Side-chain swaps in a nanobody against a LUD domain-containing protein

The surface that the nanobody covered on this bacterial LUD domain-containing protein was a patch of hydrophobic strand residues bordered by charged loops. One loop carried two adjacent acidic residues, and others presented lysine and arginine. All structures and binding effects described here were computed, and none is an experimental observation.

Target sequence: MVDQYQKNLTPEQNIEIRRQELLVDLFFTGANAVTEDGQLVNLDGTGNRVAALTFGPKNVIVLVGRNKVTPDLEAAMVRVKNFAAPANAIRLQKQTPCAKTAYCEECSGPGRICNTWTITEKSNPKGRIKVILINQDLGL

Starting nanobody: DVQLQASGGGSVQAGGSLRLSCVASQNIFSFLFMGWYRQVPGSQRERVALINSLETYYAGSVEGRFTISRDNAKNSIYLQMNNLKPEDSAVYYCRATNLDSYWGQGTQVTVSS

Residues are numbered sequentially along each chain, without an antibody numbering scheme. Swaps were made only in the nanobody, and each variant was compared with the template, the best design up to that point.

1. The CDR3 variant p.Leu99Tyr + p.Asp100Asn was predicted to bind much more weakly than the starting template. Leu99 had nestled among target Leu40, Thr120, Lys122, Ile129 and Val131, while Asp100 lay against target Lys126 and hydrogen-bonded to the Gly127 backbone. The variant had no reliable pose. A larger polar ring in a mostly hydrophobic site, or lost negative charge beside a lysine, could have been responsible.

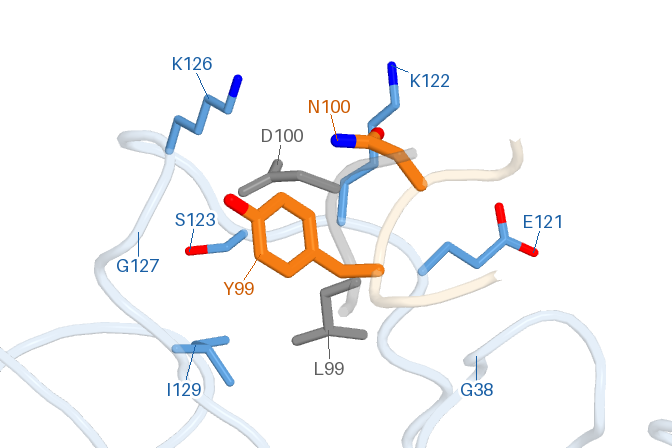
The p.Leu99Tyr + p.Asp100Asn swaps near target Lys122, Lys126 and Ile129, with old side chains in gray, new ones in orange and target residues in blue. Here and below, any dashes link polar atoms that lie close in one sampled model; some don't hold up in repeat predictions, and the text doesn't count them.

2. With p.Arg95Gln + p.Asp100Tyr, also in CDR3, predicted binding was far weaker. Arg95 had formed a salt bridge with target Asp37 and a hydrogen bond to its backbone. Neutral glutamine could not supply that charge pairing, and tyrosine removed the acid near target Lys126. The complex could not be modelled with confidence, and the two effects were inseparable.

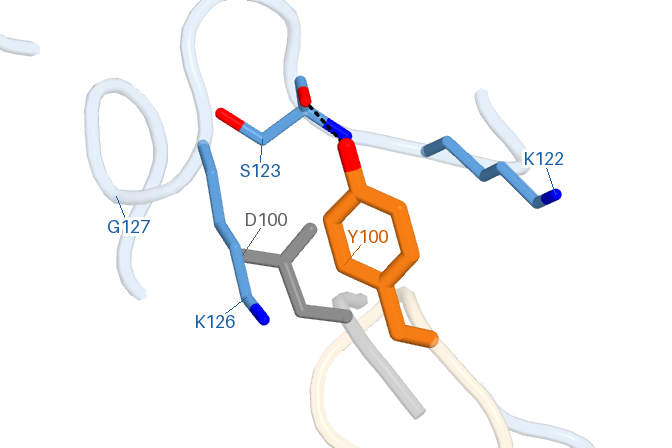
The p.Asp100Tyr swap with target Lys122, Lys126 and Gly127.

3. Combining p.Leu54Gly in CDR2 with p.Asn98Thr in CDR3 gave a variant predicted to bind much more weakly. Leu54 had covered target Arg66, Leu133 and Asn135, and Asn98 had touched target Val131 and hydrogen-bonded to its backbone. No dependable pose emerged. Glycine offered no side chain for packing, while threonine put a branch next to the main chain, and either might have loosened the fit.

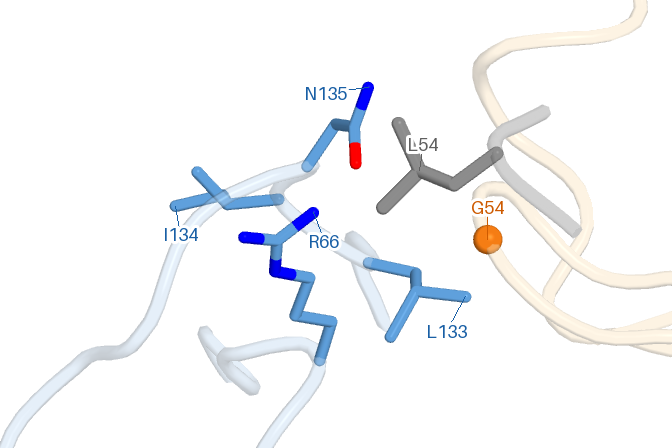
The p.Leu54Gly swap with target Arg66, Leu133 and Asn135.

4. The single CDR2 swap p.Leu50Gly was predicted to weaken binding. Leu50 had rested against target Glu36, and the variant's placement was uncertain. Removing the side chain plausibly took away support for the glutamate and left the nanobody backbone more flexible.

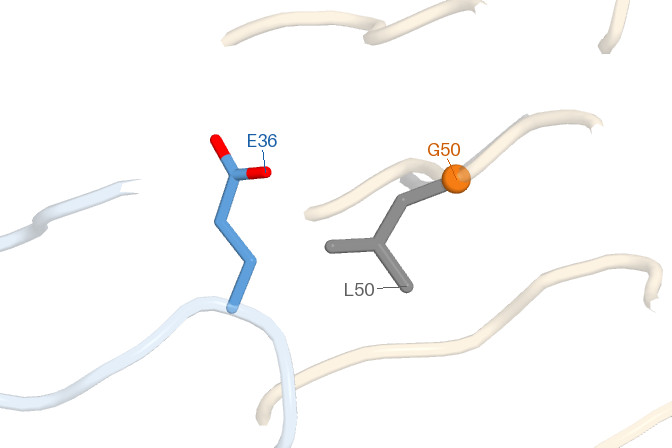
The p.Leu50Gly swap beside target Glu36.

5. At the same position, p.Leu50Met was also predicted to bind more weakly, with no trustworthy pose. Methionine kept a hydrophobic side chain of similar size available to target Glu36, but an unbranched and more flexible one. The contacts did not explain why so mild a change was unfavorable in this template.

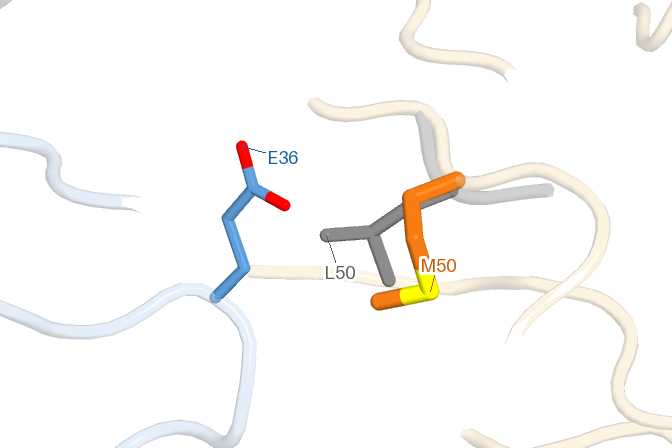
The p.Leu50Met swap beside target Glu36.

6. Weaker binding was predicted for p.Asn98Ile in CDR3. Asn98 had both packed against target Val131 and hydrogen-bonded to its backbone, whereas the variant could not be placed reliably. A hydrophobic neighbor was evidently not enough to favor isoleucine, whose branched shape may have suited this close approach to the strand poorly.

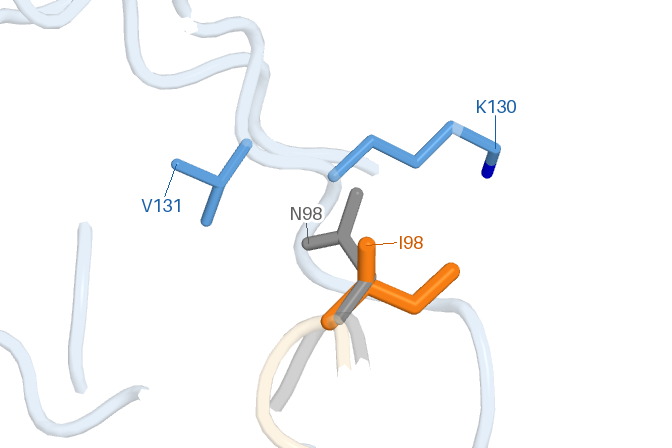
The p.Asn98Ile swap with target Lys130 and Val131.

7. The variant p.Ser53Pro + p.Asp100Pro was predicted to bind far more weakly. Ser53 in CDR2 had only grazed target Leu133, while Asp100 in CDR3 had engaged target Lys126 and Gly127. Proline restricts the backbone and lacks an amide hydrogen, so either loop might have been distorted, although no confident model was available to show this.

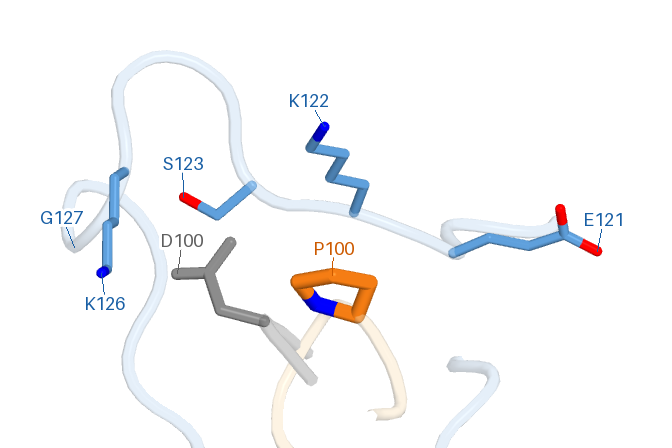
The p.Asp100Pro swap with target Lys122, Lys126 and Gly127.

8. In CDR1, p.Leu32Phe + p.Phe33Tyr led to much weaker predicted binding. Leu32 had contacted target Val131, and Phe33 had lain across target Thr35, Glu36, Gly38 and Val69. The variant found no convincing pose. Both swaps added bulk, and one added a hydroxyl needing a partner, which suggested limited room at one or both sites.

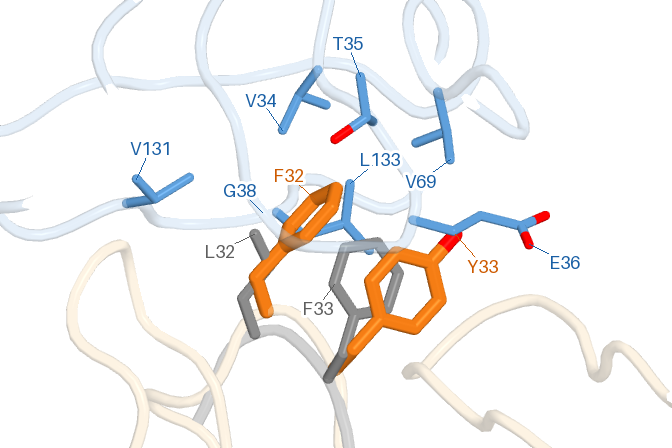
The p.Leu32Phe + p.Phe33Tyr swaps with target Glu36, Gly38, Val69 and Val131.

9. The CDR2 swap p.Glu55Asp was predicted to bind more tightly. Glu55 had scarcely reached target Arg66, but Asp55 formed a salt bridge with it. Since the charge was unchanged, the gain probably came from geometry, with the shorter side chain holding its carboxylate in a better position for the arginine. This variant became the template.

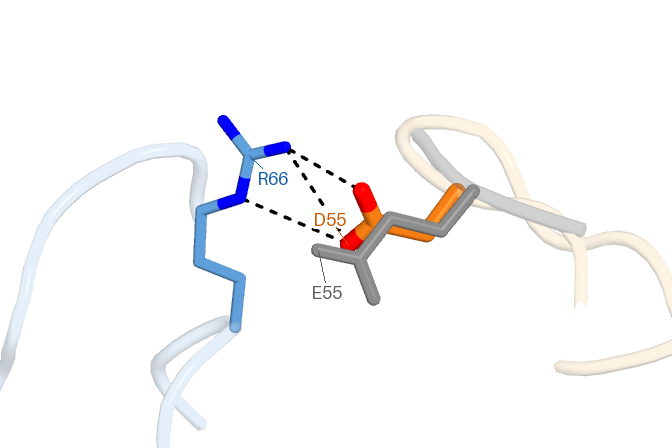
The p.Glu55Asp swap beside target Arg66.

10. Adding p.Leu50Met + p.Leu54Tyr in CDR2 gave a design predicted to bind more tightly than the Asp55 template. Met50 lay against target Glu36, as leucine had. Tyr54 kept the contacts with target Arg66, Leu133 and Asn135, added Ile134, and hydrogen-bonded to the backbones of Leu133 and Asn135. Nanobody Phe33 also gained contact with target Val34. Tyrosine's broad ring and polar tip seemed well suited to this strand end, and Met50 alone had been unfavorable on the earlier template. However, Tyr54 was never tried alone, so the gain belonged to the pair. Both swaps were carried forward in the new template.

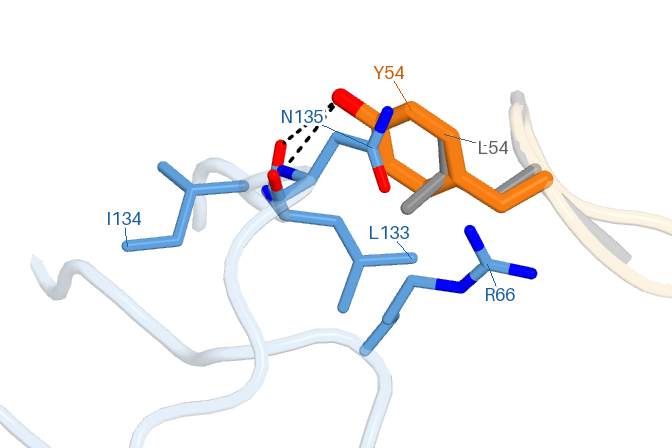
The p.Leu54Tyr swap with target Arg66, Leu133, Ile134 and Asn135.

11. The CDR2 variant p.Tyr54Asn + p.Asp55Ala was predicted to bind much more weakly. Asparagine lacked the reach and surface of the ring that had spanned target Arg66 and Leu133 to Asn135, and alanine could not form the salt bridge to Arg66. No reliable pose remained, and the cost could not be divided between the swaps.

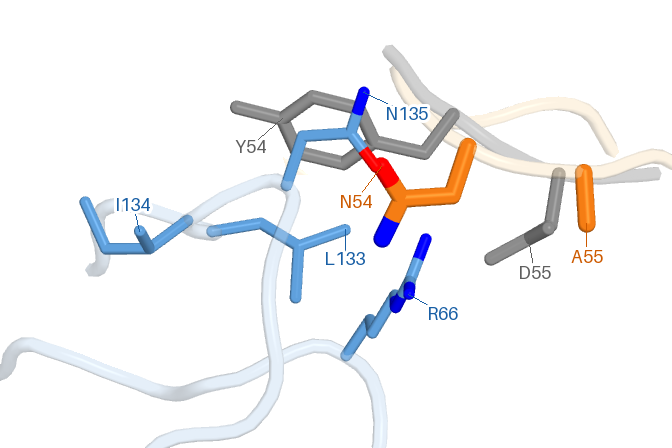
The p.Tyr54Asn + p.Asp55Ala swaps with target Arg66, Leu133 and Asn135.

12. Far weaker binding was predicted for p.Tyr57Lys + p.Tyr102Leu. In CDR2, Lys57 made a new salt bridge with target Glu36 but lost the tyrosine's contact with target Val69. In CDR3, Tyr102 had packed against and hydrogen-bonded to target Lys126, whereas Leu102 made no lasting contact. Nanobody Phe33 exchanged target Val34 and Gly38 for Thr35, and framework Tyr37 lost its hydrogen bond to target Asp37. The added ion pair apparently could not offset these scattered losses.

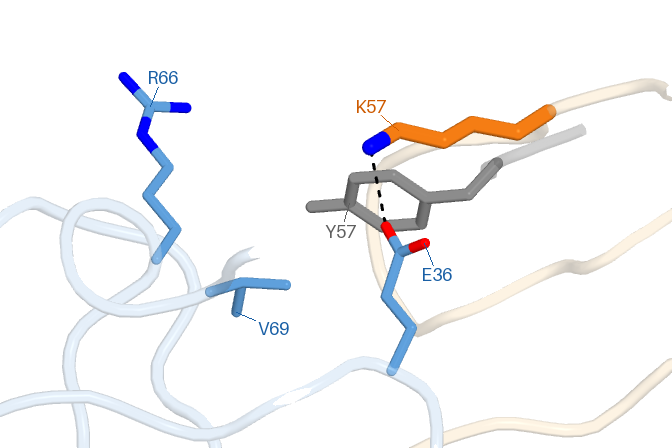
The p.Tyr57Lys swap with target Glu36, Arg66 and Val69.

13. With p.Tyr54His in CDR2 + p.Asn98Phe in CDR3, the nanobody was predicted to bind much more weakly, and its pose was uncertain. Both original residues had hydrogen-bonded to the target backbone, Tyr54 at Leu133 and Asn135, and Asn98 at Val131. Histidine may have been too short to replace tyrosine, or phenylalanine too bulky to replace asparagine.

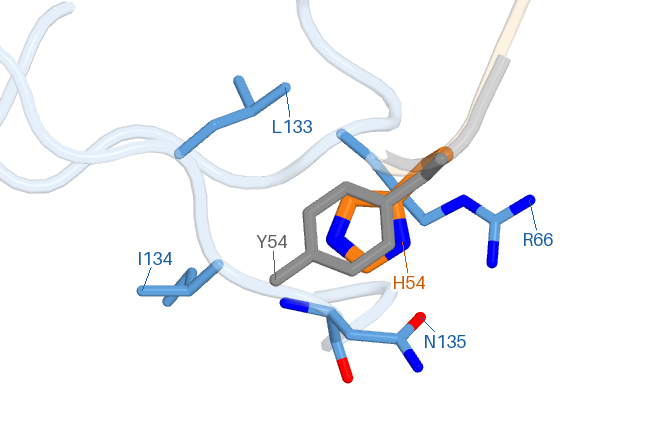
The p.Tyr54His swap with target Arg66, Leu133 and Asn135, the variant superimposed on the template's pose.

14. The variant p.Tyr57Phe + p.Leu99Phe was predicted to bind far more weakly. Phe57 in CDR2 preserved the packing on target Glu36 and Val69. Phe99 in CDR3 retained most of leucine's neighbors but traded target Thr120 for Glu121. Framework Asp1 lost its salt bridge to target Lys126, and nanobody Asn98 no longer packed on target Val131. The larger ring may have displaced CDR3, though a role for the missing hydroxyl at position 57 could not be excluded.

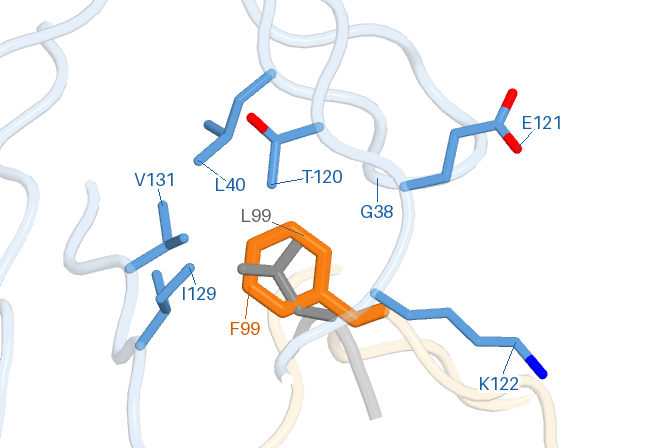
The p.Leu99Phe swap with target Leu40, Thr120, Glu121, Ile129 and Val131.

15. On its own, p.Asn52Arg in CDR2 made predicted binding much weaker. The compact Asn52 had sat against target Leu133, and the arginine variant yielded no credible pose. A long, charged side chain was probably difficult to accommodate against this hydrophobic residue, even with the acidic target Glu36 in the vicinity.

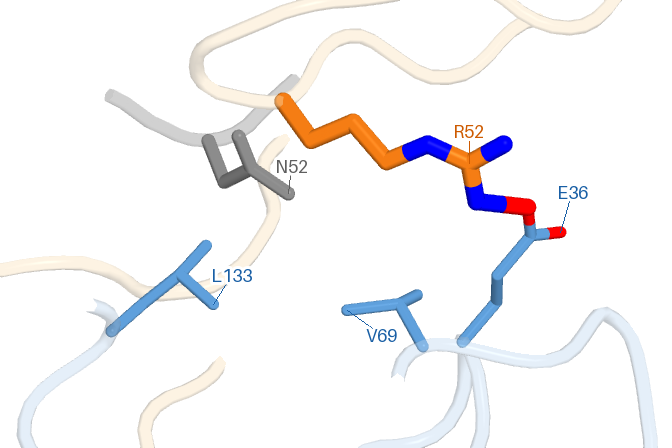
The p.Asn52Arg swap with target Glu36, Val69 and Leu133.

16. The CDR3 pair p.Asn98Tyr + p.Tyr102Asn was predicted to bind much more weakly. Tyr98 kept the packing and backbone hydrogen bond at target Val131 and also reached Lys130, but Asn102 lost hold of target Lys126. Nanobody Arg95 lost its hydrogen bond to the target Asp37 backbone, while Leu99 parted from target Thr120 and Asp100 stopped packing on target Lys126. One extra contact thus came with an apparent loosening along the whole loop.

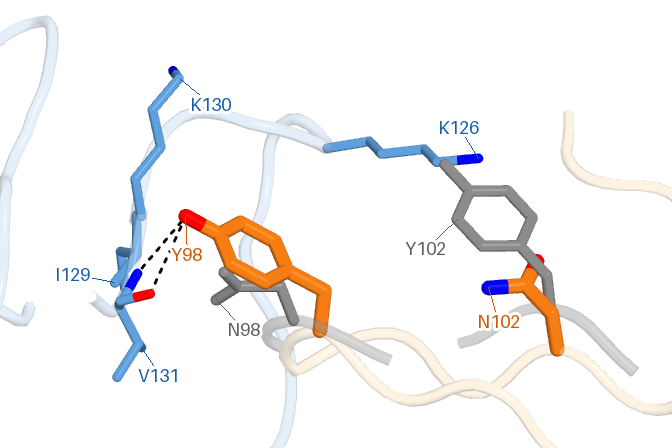
The p.Asn98Tyr + p.Tyr102Asn swaps with target Lys126, Lys130 and Val131.

17. For p.Phe33Leu in CDR1 + p.Asp100Glu in CDR3, predicted binding was far weaker, and no pose could be assigned confidently. Phe33 had covered target Val34, Glu36, Gly38 and Val69, an area leucine might fill less well. Glutamate kept the charge of Asp100, but its extra length might have disturbed the fit at target Lys126 and Gly127.

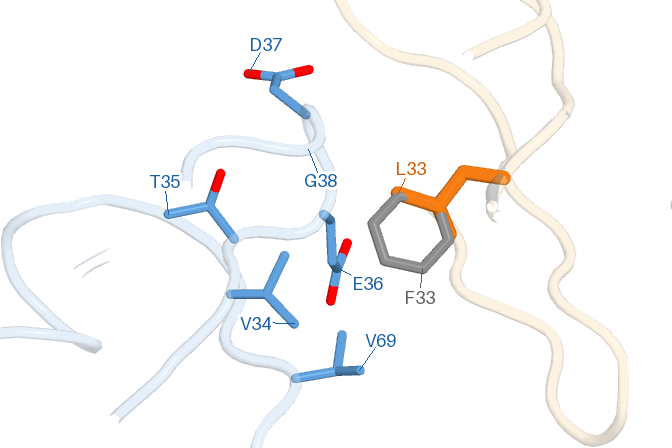
The p.Phe33Leu swap with target Val34, Glu36, Gly38 and Val69, the variant superimposed on the template's pose.

The best design overall was variant 10, carrying p.Leu50Met + p.Leu54Tyr + p.Glu55Asp. It was predicted to bind much more tightly than the starting nanobody, although its modelled interface was only moderately confident.

Final nanobody: DVQLQASGGGSVQAGGSLRLSCVASQNIFSFLFMGWYRQVPGSQRERVAMINSYDTYYAGSVEGRFTISRDNAKNSIYLQMNNLKPEDSAVYYCRATNLDSYWGQGTQVTVSS

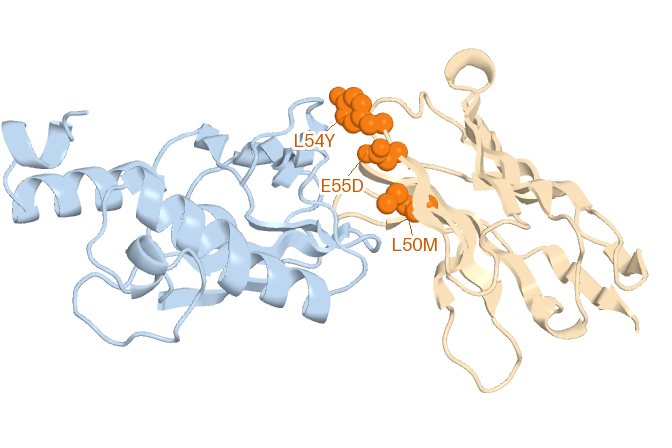
The whole final complex, with the target in pale blue, the nanobody in pale orange and side chains that differ from the start as orange spheres.

Against this target, the predictions favored a short acid at nanobody position 55 for target Arg66 and, together with Met50, a tyrosine at 54 to cover target Leu133 to Asn135 and bond to their backbone. Around target Glu36 and Asp37, the best model used Arg47 for salt bridges, Tyr37 and Arg95 for hydrogen bonds, and Phe33, Met50 and Tyr57 for packing. The hydrophobic strands were met by aliphatic Leu32 and Leu99 and by compact Asn52 and Asn98, while Asp1, Asp100 and Tyr102 surrounded target Lys126.

The predictions disfavored arginine at nanobody position 52, isoleucine at 98, and glycine or an unaccompanied methionine at 50. Less certainly, because these swaps came in pairs, they argued against aromatic rings at 32, 98 or 99, smaller residues at 54, and replacing Phe33, Tyr57, Arg95, Asp100 or Tyr102. New contacts were favored only where the surrounding interface stayed intact.